# Designing a minibinder against mL53

The target is large ribosomal subunit protein mL53 from Chironomidae, a component of the mitochondrial ribosome.

Target sequence: MSVKFYGRVVRIGGIATAISNQIKLINFKGVKRVNVKFDPFDEKADIARNYLFYISSPKINETNPNCVIKTDVICNRERPTISFQLIPQVQEAAKIKTVKIELENLSMLELLTATNQHISALAPKETVSSSLKTKSEKKRASGGRRK

The site centres on an exposed, lysine-rich strand, with flanking loops and a neighbouring helix. The binder has 94 residues.

Starting binder: GRPPRIIFEMRKDGLISFALIIFEAMKENPLSEEEYEELMEILREIYEAYKKDEEVKVEISPPLSPYLNFPKPDYDEERLRELAEFLEELFGSQ

All structures and outcomes here are predicted, not measured. Each step applies one or more swaps to the incumbent, the best design so far. Swaps always name binder residues.

## Helix 3 and the outer loops

Step 1 is P63S, in binder helix 3, where the proline makes no lasting target contact. The variant is predicted to be a better binder than the starting design and becomes the incumbent. The serine makes no lasting contact either. Binder R5 gains packing against target E102, but the contacts offer no clear explanation.

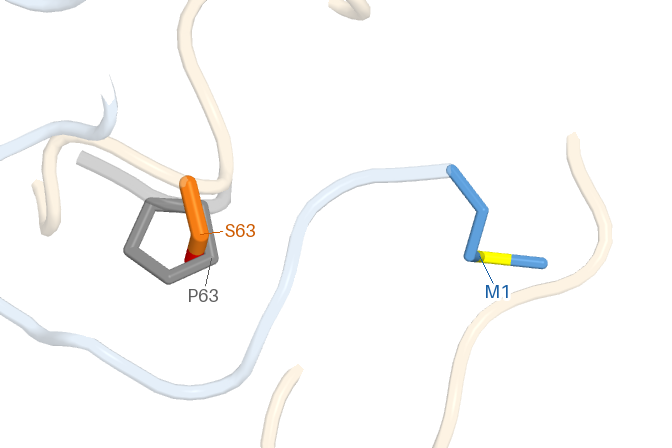
P63S near target M1, with the old side chain gray, the new one orange and target residues blue. These views use one predicted model apiece and draw its polar contacts as dashes; the discussion ignores those that don't recur across predictions.

Step 2 is R2P, in the N-terminal loop. The arginine forms a salt bridge with target E102 while lying against the like-charged target R79. In simulations, the variant is predicted to bind less favorably than the incumbent. Proline only grazes target R79 and N105, and backbone hydrogen bonds to target Q117 disappear elsewhere. Losing the salt bridge may contribute.

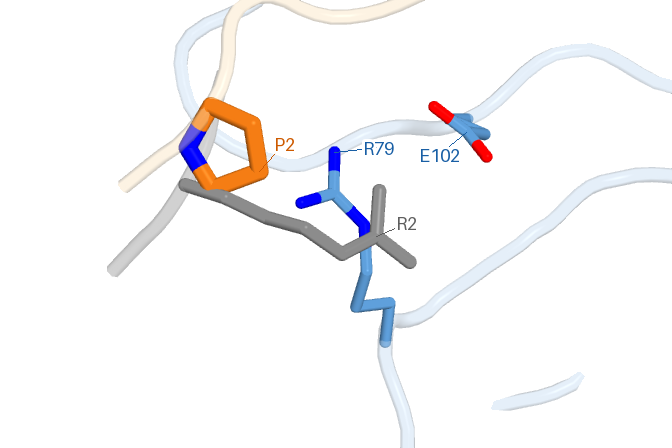
R2P with target R79 and E102.

Step 3 is L68Q, at a loop residue whose backbone hydrogen-bonds to target Q117. In silico, predicted affinity declines. Glutamine holds no contact, and binder P4 and F8 lose packing. The leucine may help position this loop.

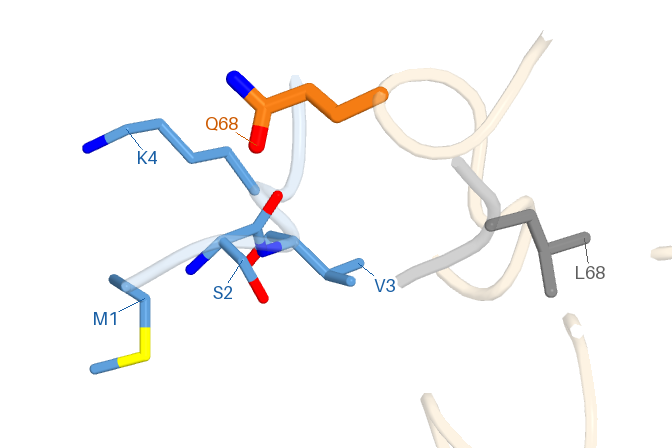
L68Q with target M1, S2, V3 and K4, the old binder laid onto the new pose.

Step 4, R2E, reverses the charge of the arginine that bridges to target E102. The variant is modelled as a worse binder than the incumbent. Glutamate pairs with target R79 and gains backbone hydrogen bonds to R79 and N105. The E102 bridge and several other contacts go, which apparently outweighs the new pairing.

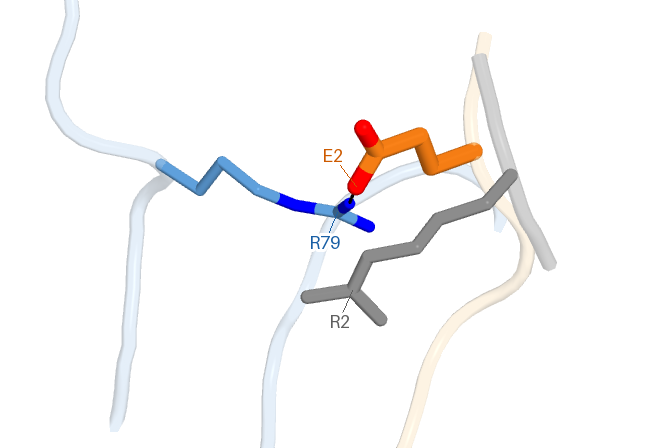
R2E with target R79, the old binder laid onto the new pose.

## Around target I96

Step 5 combines M10L, E55D and F70L. M10, in binder strand 1, rests on target I96, loop residue E55 pairs with target K97, and loop residue F70 lies against target I96 and H118. From simulations, the variant is expected to bind about as favorably as the incumbent, which stays. Aspartate keeps the salt bridge, while both leucines touch the target only lightly, suggesting some tolerance at these positions.

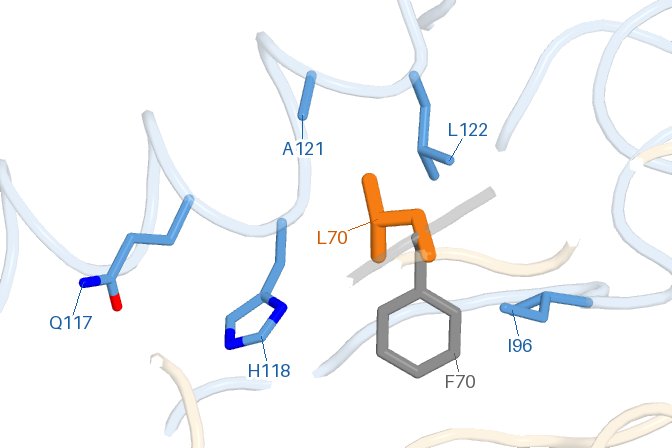
F70L with target I96, Q117, H118, A121 and L122.

Step 6 combines R2P, P62M, P66S and F70I. R2 bridges to target E102 and F70 contacts target I96 and H118. In helix 3, P62 meets target L106 and P66 skims target Q117. Computed affinity improves, and all four swaps carry forward.

P2 now lies against target E104, with a backbone hydrogen bond to N105. M62 keeps target L106, I70 keeps I96, and the S66 backbone bonds to Q117. Binder strand 1 also gains packing against target T98 and V99. No swap can take individual credit, but R2P was unfavorable alone, so its effect may depend on context, or the others may compensate.

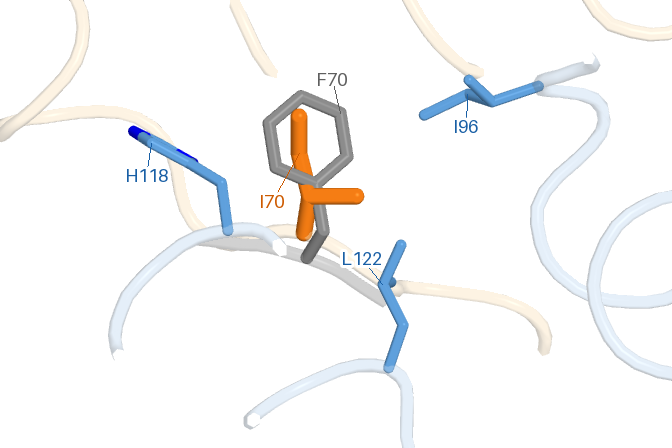
F70I with target I96, H118 and L122.

## The paired strand and outlying positions

Step 7 is E9W, in strand 1. E9 pairs its backbone with target K97 and T98, adding a salt bridge to K97 and a further hydrogen bond to T98. The variant is predicted to be a worse binder. Tryptophan preserves the backbone pairing and packing but loses both extra polar contacts, which bulk probably cannot replace.

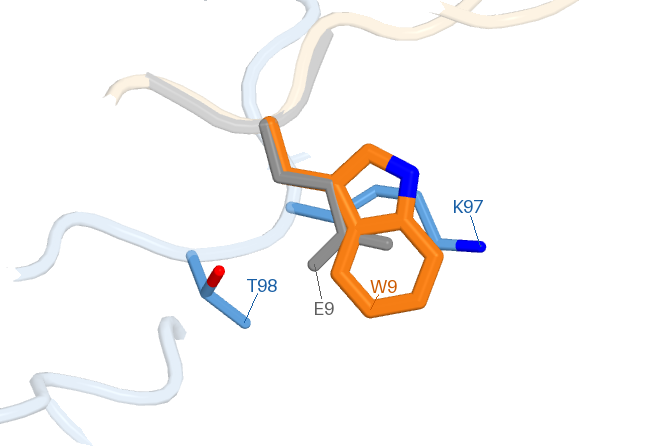
E9W with target K97 and T98.

Step 8 is E85R, in binder helix 4, at a position with no persistent target contact. In simulations, the variant is predicted to bind about as favorably as the incumbent and is not kept. Arginine also stays clear of the target, which likely explains why the charge matters little.

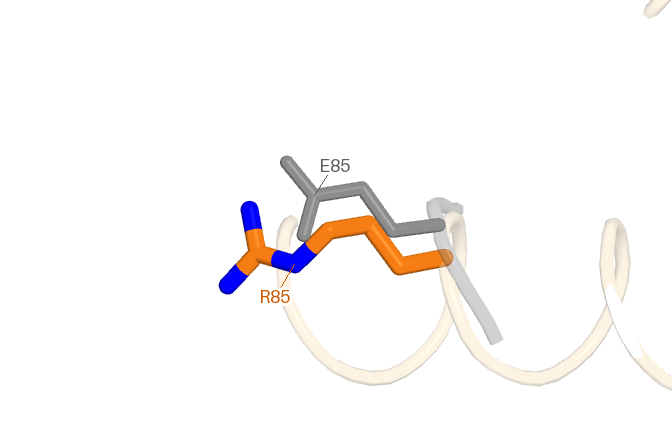
E85R, with no target residue close enough to draw.

Step 9 combines I6L, L68W and P71F. I6, in strand 1, nestles among target V99, I101 and H118. In the loop, L68 brushes target Q117 and H118, and P71 rests on target L122. In silico, predicted affinity falls sharply. L6 loses target V99, W68 only skims Q117, and F71 contacts H118 and L122. The strand may need isoleucine's shape, or the loop may accommodate the aromatics poorly.

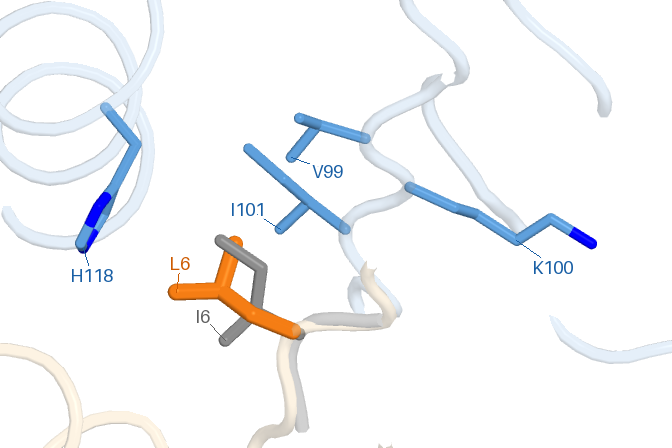
I6L with target V99, K100, I101 and H118.

## The loop facing target K95

Step 10 is D13Q. This loop aspartate forms a salt bridge with target K95, though it also sits near the acidic target E92. The variant is modelled as a worse binder. Glutamine still touches K95 but cannot form the bridge, which is probably worth more than relief from E92.

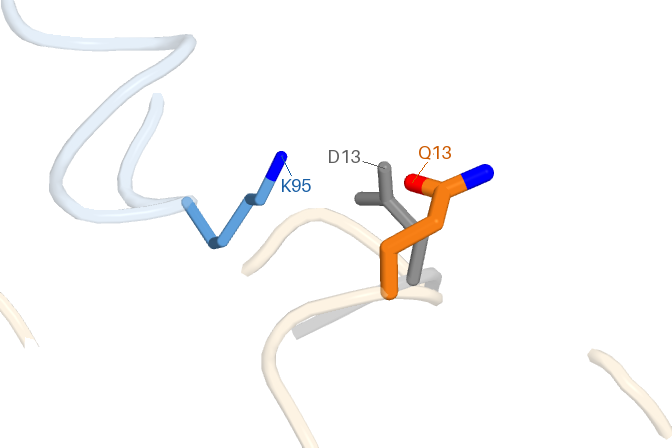
D13Q with target K95.

Step 11 combines P4A, I7V, D13S and I70K. Loop residue P4 contacts target N105 and L106, and strand residue I7 lies across target K100 and E102. D13 bridges to target K95, and I70 rests on target I96. From simulations, the variant is expected to bind far less favorably. A4 loses N105, V7 loses E102, S13 loses the bridge and K70 makes no lasting contact. The losses plausibly add up.

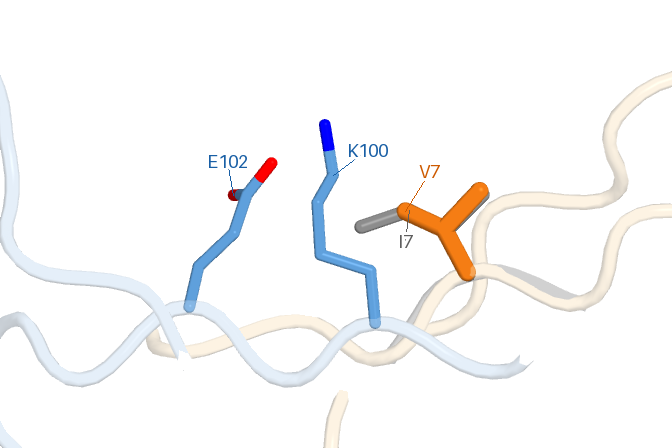
I7V with target K100 and E102.

Step 12 combines I6V, E9R, R11K and D13P. I6 sits among target V99, I101 and H118, while E9, loop residue R11 and D13 form salt bridges with target K97, E92 and K95, respectively. Computed affinity drops steeply. The variant cannot be placed reliably on the target, so its contacts are unknown. Removing two acids that face lysines, and making one of them basic, is a plausible cause.

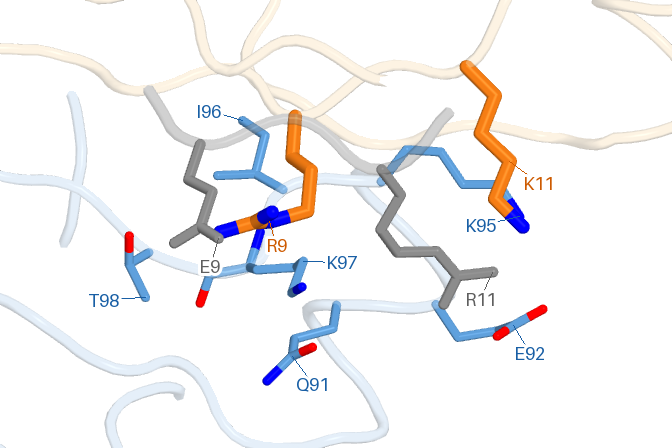
R11K and E9R with target Q91, E92, K95, I96, K97 and T98, the variant laid onto the earlier design's pose.

Step 13 combines R11K, L39A and P71R. R11 bridges to target E92 and pairs its backbone with target K95. L39, in helix 2, has no regular target contact, and P71 touches target L122. The variant is predicted to be a better binder and becomes the incumbent.

K11 keeps both polar interactions and also touches target Q91, while A39 stays off the interface. R71 lies against target A121 and hydrogen-bonds to its backbone, and binder I70 picks up target H118. These additions may help, though no swap is isolated. R11K alone is therefore unlikely to explain step 12.

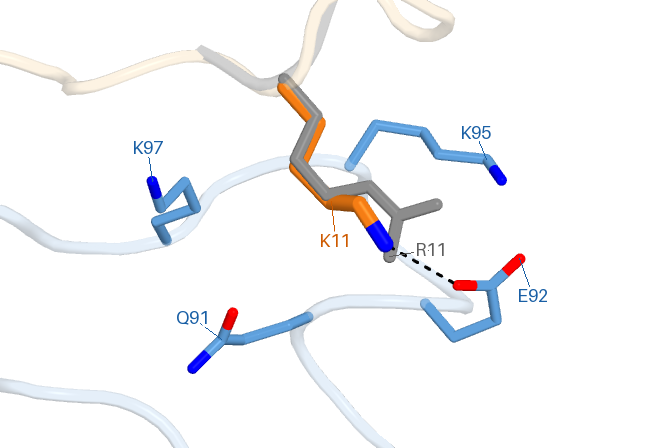
R11K with target Q91, E92, K95 and K97.

## Helix 3 and the start of the strand

Step 14 is S65I, in helix 3, where the serine makes backbone hydrogen bonds to target Q117 and H118. In simulations, the variant is predicted to bind far less favorably. Isoleucine leans on H118, but both bonds vanish and binder F8 loses its H118 contact. The branched side chain probably crowds a close approach.

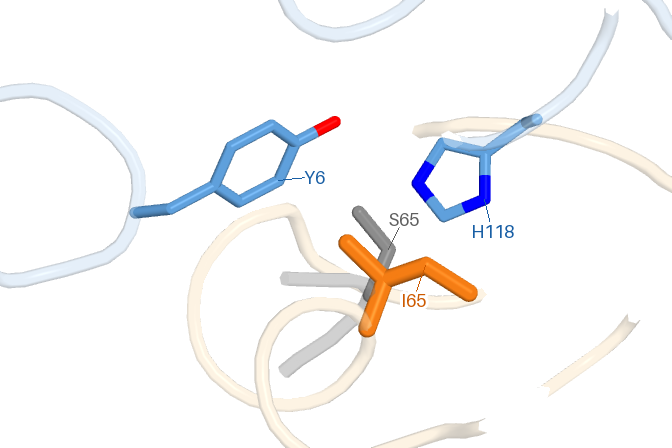
S65I with target Y6 and H118.

Step 15 combines R5V, D13E, E55D and M62A. R5, in strand 1, hydrogen-bonds to target E102. D13 and E55 bridge to target K95 and K97, and M62 contacts target Y6 and L106. In silico, predicted affinity declines sharply.

V5 keeps the backbone pairing but loses another bond to E102, and A62 falls out of contact. E13 loses its bridge despite keeping its charge, so length seems to matter there. D55 retains its bridge, as in step 5, making it the least likely cause.

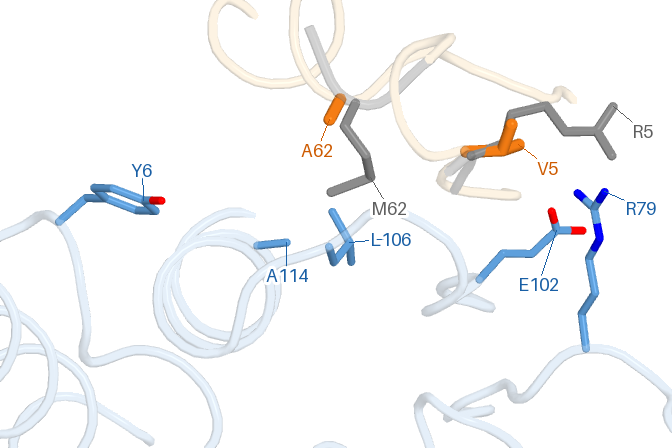
R5V and M62A with target Y6, R79, E102, L106 and A114.

## The whole interface

The best design comes from step 13 and is predicted to bind far better than the start. It carries R2P, R11K, L39A, P62M, P63S, P66S, F70I and P71R, and its modelled interface is confident.

Final binder: GPPPRIIFEMKKDGLISFALIIFEAMKENPLSEEEYEEAMEILREIYEAYKKDEEVKVEISMSLSSYLNIRKPDYDEERLRELAEFLEELFGSQ

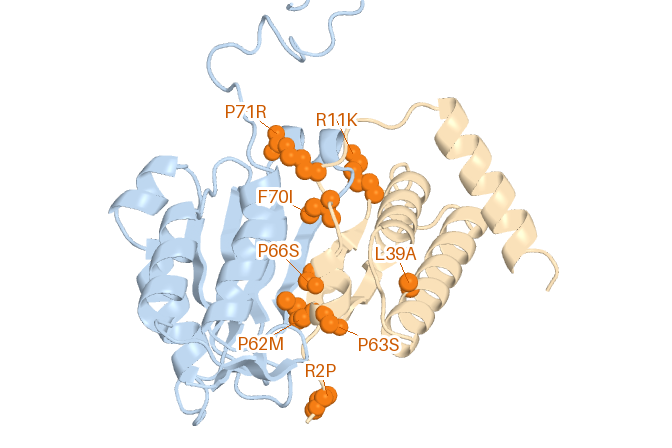
The final complex, with the target pale blue, the binder pale orange and side chains that differ from the start as orange spheres.

The predictions favor a binder strand paired along target K97 to E102, with hydrophobic I6, I7, F8 and M10 covering target I96 to I101 and nearby H118. They favor acids at binder positions 9 and 55 facing target K97, aspartate specifically at 13 facing K95, and a basic residue at 11 facing E92.

On the helical side, they favor a small serine at binder position 65 beside target Q117 and H118, leucine at 68 and a nonpolar residue at 70. Methionine at 62, against target Y6 and L106, and arginine at 71, reaching target A121, also fit, although both arrived with other swaps.

The predictions argue against removing the acids that face lysines, adding bulk at 65, or trimming several interface side chains at once.